User: A glutamate on one of the target's helices faces a cluster of tyrosines and serines on this nanobody. What are the two proteins?

Advisor: The target is a Myb/SANT-like domain-containing protein from Thalictrum thalictroides, and the binder is a single antibody domain, a VHH. All structures and outcomes here come from computer predictions assessed at the interface, not from measurements.

User: Here are the sequences, each numbered sequentially, without antibody numbering.

Target: MSQRGTGFRPLEDQLLCEAYVLHSTDVVVGAYQKNDDMWKKIQTTFNHEAVDKNNLDHRTIKSLECRWDKISPAV

Starting binder: QVQLVESGGGLVQPGGSLRLSCAASRSVSDFRLTGWYRQAPGKERESVASHYGDDRTFYADSVKGRFTISRDNAKNTVYLQMNSLKPEDTAVYYCTTLDRKTRKVSWGQGTQVTVSS

Backbone model:
Amino acid sequence: MSQRGTGFRPLEDQLLCEAYVLHSTDVVVGAYQKNDDMWKKIQTTFNHEAVDKNNLDHRTIKSLECRWDKISPAV
Amino acid sequence: QVQLVESGGGLVQPGGSLRLSCAASRSVSDFRLTGWYRQAPGKERESVASHYGDDRTFYADSVKGRFTISRDNAKNTVYLQMNSLKPEDTAVYYCTTLDRKTRKVSWGQGTQVTVSS
Repeated sequence: MSQRGTGFRPLEDQLLCEAYVLHSTDVVVGAYQKNDDMWKKIQTTFNHEAVDKNNLDHRTIKSLECRWDKISPAV
Repeated sequence: QVQLVESGGGLVQPGGSLRLSCAASRSVSDFRLTGWYRQAPGKERESVASHYGDDRTFYADSVKGRFTISRDNAKNTVYLQMNSLKPEDTAVYYCTTLDRKTRKVSWGQGTQVTVSS
């Protein structure tokens, strides 16, 4: 069943991990430059898979970043 | 600081099979994700298959039913069994890891897979 608000479904966590790995090797490395460009690409990839292919909710960059901060050591 | 060494790539005819291996310098249990990504000439990198360590896996639609990802924890190795290969599968295949604690991503140097008559 889908979750609302800040809750990410297990599939969404997978898609976020996939998108993060895909784009984390992009060329520009700098706090603001890398963060902006990388997260735009992550969001685009995530939403294509989540929304267009799996009928899930669109996630904003902020939502994806916030989930990323929580996903690794807490689980 | 993880070293990833891919092997098993090569030239194969359409319909053939290859098995890719990725040996990791650390325990594969340290990773939230171990996976395979590929990049064909003139195309962007794409996800192929991922293993999450809790029996969950991900496969791109283009390889589902033909490719199987697996892990051997004792050997710290990740495998990609590729069956029914098509010319469209021609690419450099990269082993990747996502560290569970640090969230660092690591990529291997890649192994070439060429599917051609």

The glutamate is the target's E18. Each variant is compared with the parent sequence, the best design so far. Any binding benefit from V105F?

Advisor: None; it is predicted to be a serious liability. The binder's V105, in CDR3, rests against the target's Y20 and V21. With phenylalanine there, no reliable complex emerges, suggesting that the ring is too bulky.

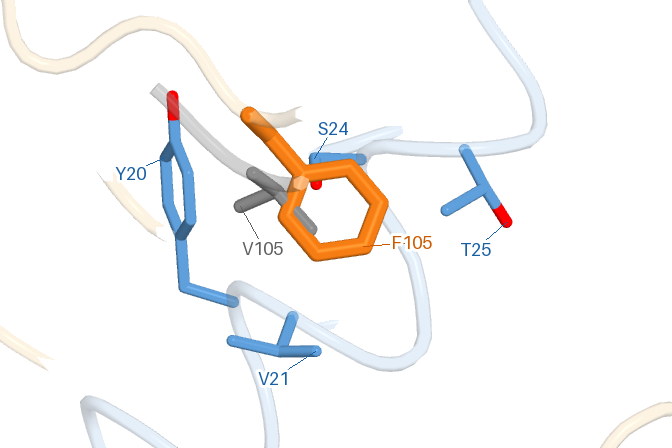
V105F near Y20 and V21, with the old side chain gray, the new one orange and target residues blue. The close-ups each come from a single predicted structure, whose polar contacts are dashed; the text goes by what most predictions agree on, which may be fewer bonds.

User: Does the F58W variant bind more tightly than the parent sequence?

Advisor: No, predicted binding is weaker. Either ring at this CDR2 position lies against the target's E18, so the larger one adds no partner. Meanwhile, the binder's R32 loses its hydrogen bond to the target's I71 backbone.

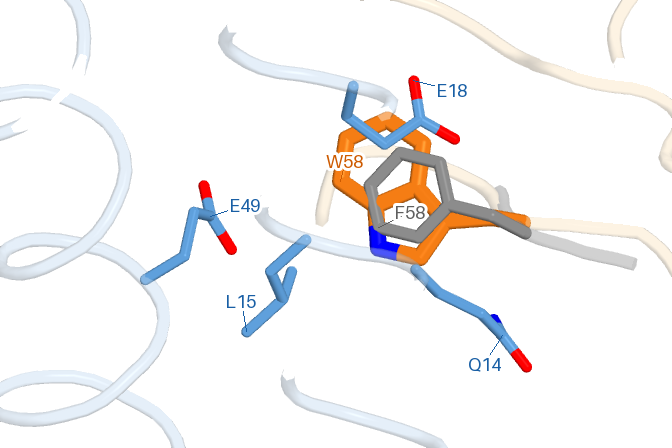
F58W beside the target's Q14, L15 and E18.

User: Does S50M with V105L represent an improvement?

Advisor: No, a large predicted regression. The binder's S50, in CDR2, hydrogen-bonds to E18, which methionine cannot do well, and leucine puts a longer side chain against Y20 and V21. The variant has no dependable binding mode, and either replacement could be responsible.

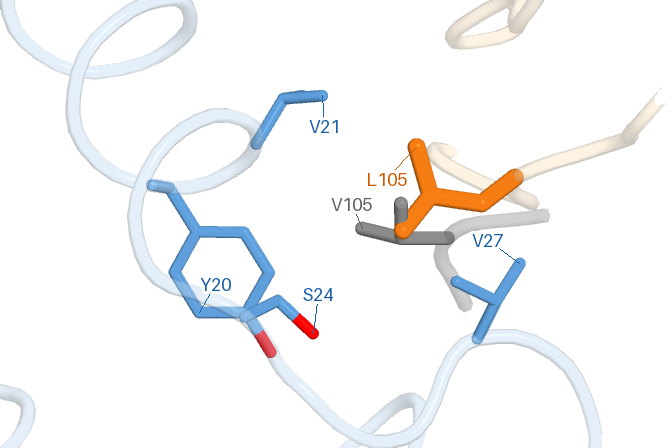
V105L near the target's Y20 and V21.

User: Is this binder improved by L33I with S50D?

Advisor: It appears not; modelled binding worsens sharply, with no convincing placement on the target. The binder's L33, in CDR1, touches the target's C17 and V21, and isoleucine changes that side chain's shape. Aspartate at 50 would put a negative charge beside E18. Repulsion is plausible, but the two effects cannot be separated.

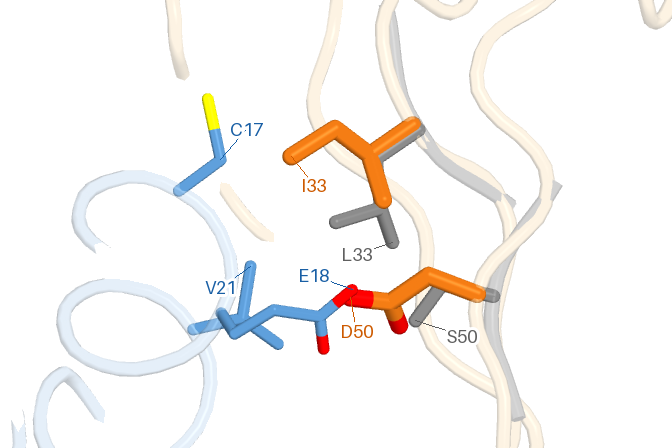
L33I and S50D, overlaid on the parent's pose, with the target's C17, E18 and V21.

User: How does S50L with D99N change binding?

Advisor: It erodes predicted binding. Leucine touches E18 but cannot keep serine's hydrogen bond. The binder's framework Y37 also loses its bond to that side chain, and R32 loses contact with C17 and I71. Position 99, in CDR3, has no lasting target contact either way, so poorer polar support for E18 is the likelier cause.

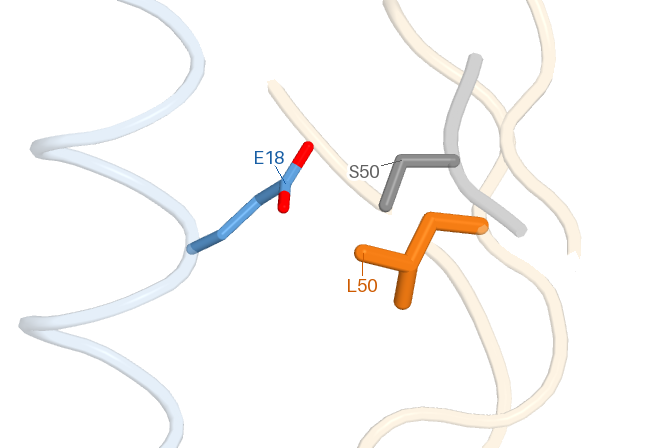
S50L beside the target's E18.

User: Any benefit from F58Y with R100N?

Advisor: No predicted benefit, no harm. Tyrosine lies against E18 as phenylalanine does. Position 100, in CDR3, hydrogen-bonds to the target's S72 through its own backbone, which asparagine can do just as well.

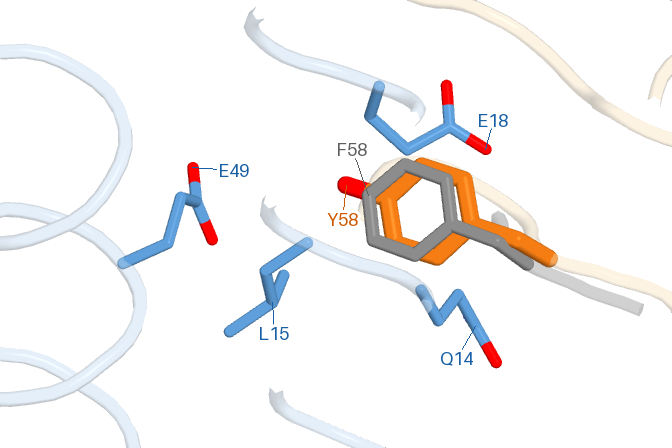
F58Y near the target's Q14, L15 and E18.

User: Does the L98G variant bind more tightly than the parent sequence?

Advisor: No, binding is expected to be far weaker. The binder's L98, in CDR3, sits against a hydrophobic patch formed by the target's C17, V21 and W68. Glycine removes that side chain and may loosen the loop, and no trustworthy complex is found.

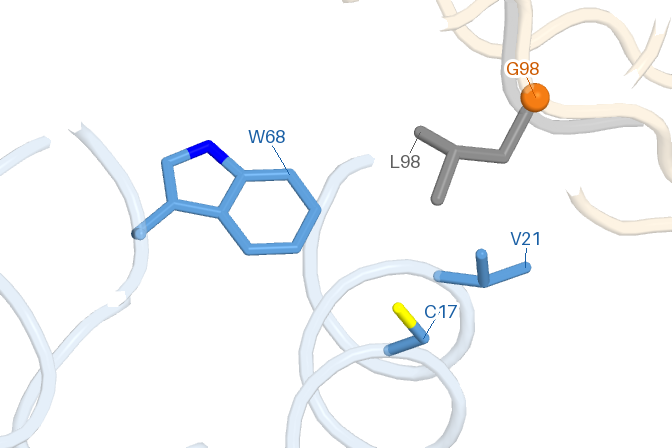
L98G, overlaid on the parent's pose, with the target's C17, V21 and W68.

User: Does Y52F with R103K represent an improvement?

Advisor: Yes, a predicted improvement, and this becomes the parent sequence. In CDR2, phenylalanine gives up tyrosine's hydrogen bonds to E18 and the Q14 backbone, but packs against both target residues. In CDR3, lysine keeps arginine's contact with W68 and its bonds to the W68 and D69 backbones, while losing the D69 salt bridge and the S72 contact. The binder's R32 also loses its bond to I71. These mostly lost contacts don't explain the gain, and neither replacement can be credited alone.

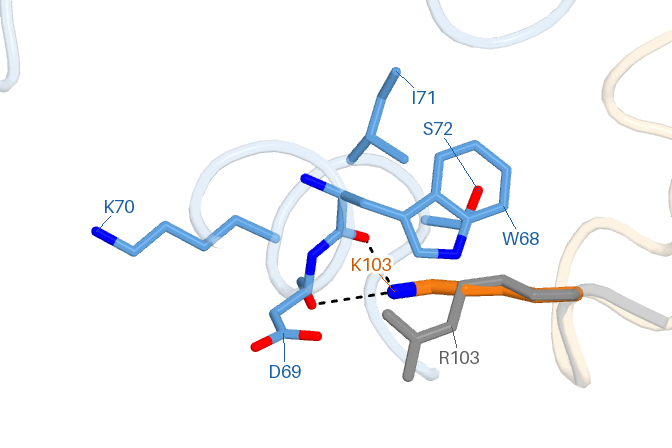
R103K beside the target's W68, D69 and S72.

User: Is this binder improved by R100H?

Advisor: It appears not; predicted binding is about the same. In the new parent sequence, R100 only grazes the target's S72. The histidine variant makes a backbone hydrogen bond there, to no evident advantage, so this side chain seems to matter little.

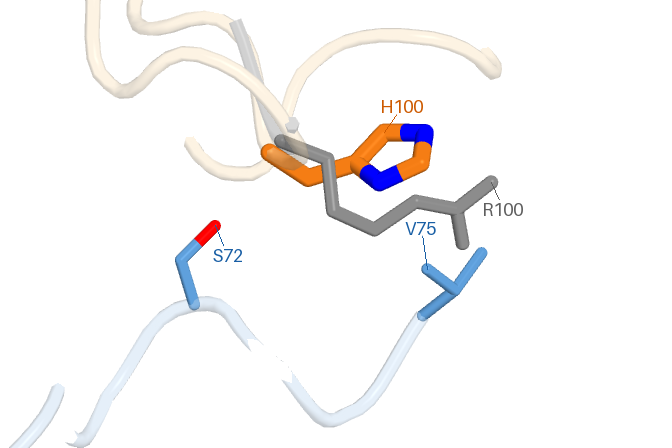
R100H near the target's S72 and V75.

User: How does R32G with V105I change binding?

Advisor: It badly erodes predicted binding. The binder's R32, in CDR1, lies against the target's C17 and I71, whereas glycine merely brushes V75. Isoleucine still meets Y20 and V21, but the binder shifts: L33 leaves C17 and E18, and F52 trades Q14 for C17 and V75. Losing the arginine may remove an anchor, though the larger residue at 105 could contribute.

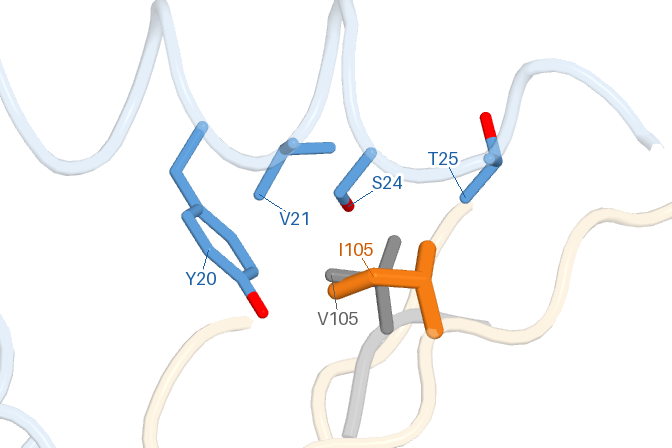
V105I beside the target's Y20 and V21.

User: Any binding benefit from F58L?

Advisor: Yes, a predicted benefit, so it joins the parent sequence. Phenylalanine here touches the target's L15 and E18, while leucine reaches L11, Q14 and E18. The binder's S50 gains packing against E18 too. A smaller, flexible side chain probably settles along this helix better than a flat ring.

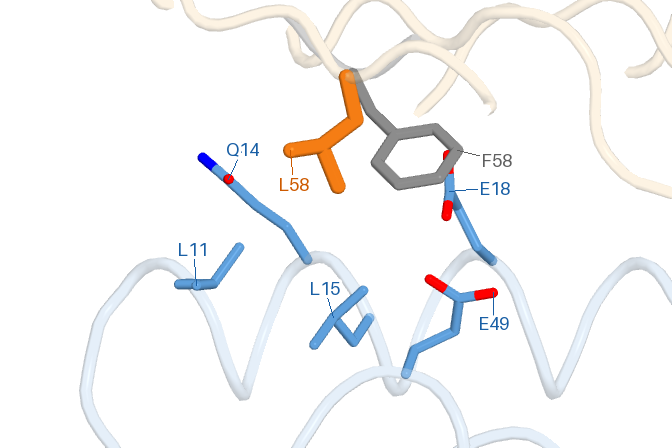
F58L among the target's L11, Q14, L15 and E18.

User: Does the variant with R32S and V105Y bind more tightly than the parent sequence?

Advisor: No, modelled binding is much weaker, with no credible docked arrangement. The binder's R32 now spans the target's C17, I71, P73 and A74 and hydrogen-bonds to the S72 backbone, a reach serine lacks. Tyrosine also brings a ring back to position 105, where phenylalanine alone fares badly.

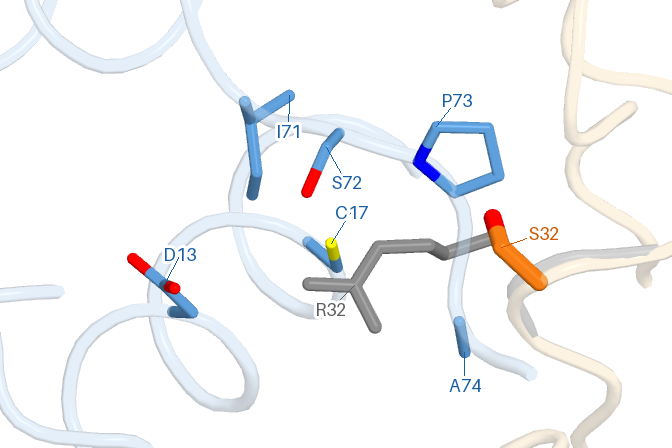
R32S, overlaid on the parent's pose, with the target's C17 and I71 through A74.

User: Does G53W with L98I represent an improvement?

Advisor: No, a predicted regression. The binder's G53, in CDR2, hardly reaches V75, while tryptophan packs against I71 and S72. Isoleucine at 98 keeps C17 and W68 and adds V21. Despite these and other new contacts, the binder's K103 loses its bond to the W68 backbone and its contact with I71. The added bulk may disturb that edge, but neither replacement is isolated.

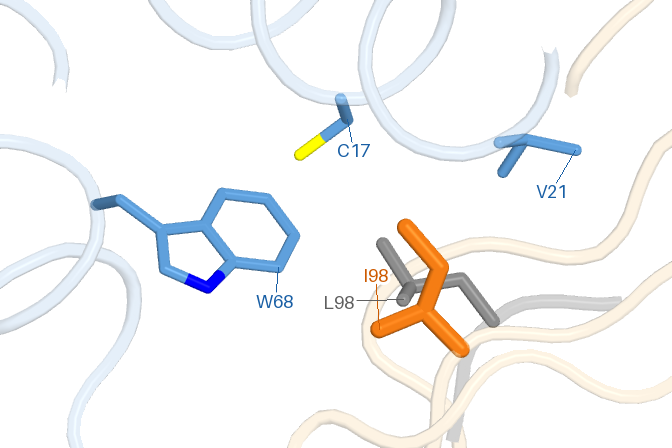
L98I against the target's C17, V21 and W68.

User: Is this binder improved by V28L?

Advisor: It appears not; the prediction hardly changes. Neither residue at this CDR1 position makes sustained contact with the target. The binder's R56 loses contact with P10, at no apparent cost.

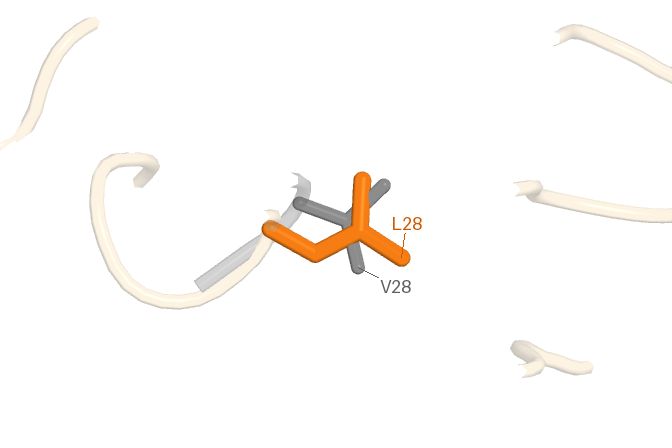
V28L, with no target residue close enough to draw.

User: How does R56H with L58Y change binding?

Advisor: It erodes predicted binding. The binder's R56, in CDR2, lies against P10 and Q14, while histidine only skims Q14. Tyrosine keeps E18 and hydrogen-bonds to the target's E49, but gives up leucine's contacts with L11 and Q14. The binder's S47 also loses its bond to E18. Returning to a ring at 58 plausibly undoes the earlier gain, though histidine may contribute.

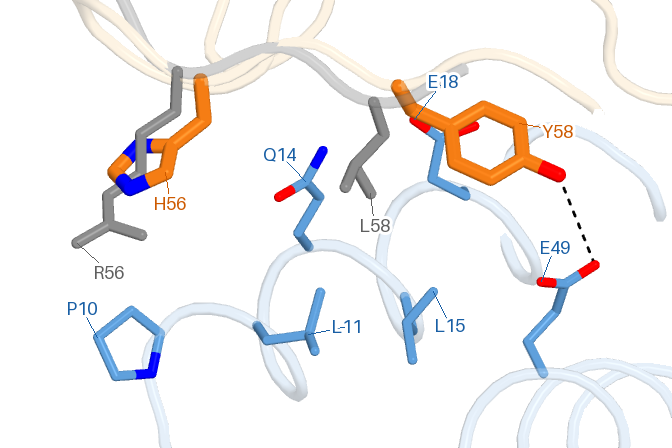
R56H and L58Y near the target's P10, L11, Q14, E18 and E49.

User: Any binding benefit from S29D with R56N?

Advisor: No benefit and no harm are predicted. Position 29, in CDR1, has no persistent target contact before or after. Asparagine at 56 loses P10 and scarcely meets Q14, and the binder's R32 loses contact with I71. This suggests that R56 is dispensable, and points toward tyrosine as the problem in the previous variant.

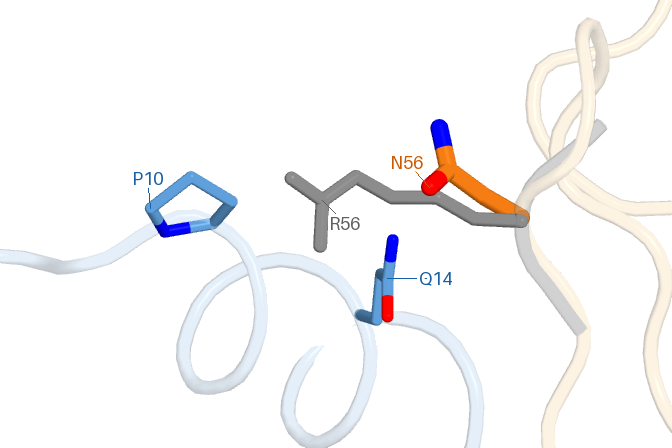
R56N near the target's P10 and Q14.

User: Which design comes out best?

Advisor: The one carrying Y52F, F58L and R103K. It is predicted to bind far better than the start, with a confidently modelled interface.

Its sequence is: QVQLVESGGGLVQPGGSLRLSCAASRSVSDFRLTGWYRQAPGKERESVASHFGDDRTLYADSVKGRFTISRDNAKNTVYLQMNSLKPEDTAVYYCTTLDRKTKKVSWGQGTQVTVSS

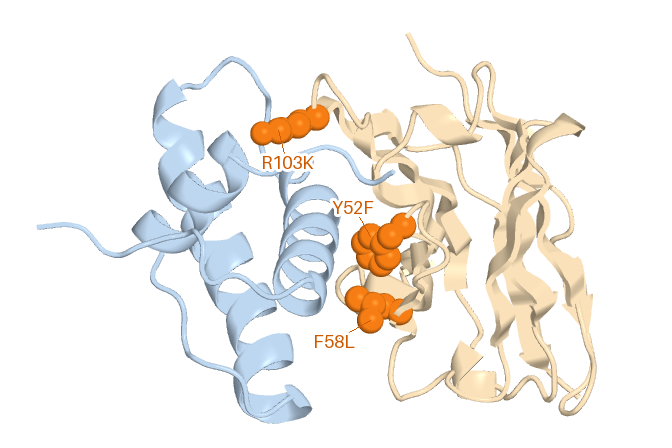
The final complex, with the target pale blue, the binder pale orange and the changed side chains as orange spheres.

User: What does this target want from a binder?

Advisor: The predictions favor hydrophobic cover for its C17, Y20, V21 and W68, supplied by the binder's L33, L98 and V105 with help from Y37, T96 and W107. Beside the target's E18, they favor small hydrogen-bond donors, the binder's S47 and S50. Along the same helix, leucine at 58 does better than a ring.

Around the target's W68 to A74, they favor the long R32 and K103, which combine packing with bonds to the backbone. K103 and F52 are supported only as a pair. Binder positions 28, 29, 56 and 100 appear tolerant.

They argue against glycine at 98 and bulk at 105, where every larger residue comes in a much poorer variant, though only phenylalanine is tried alone. Tryptophan at 58 is also disfavored. On evidence from paired replacements only, so are shortening R32 and putting an acidic or hydrophobic side chain at 50.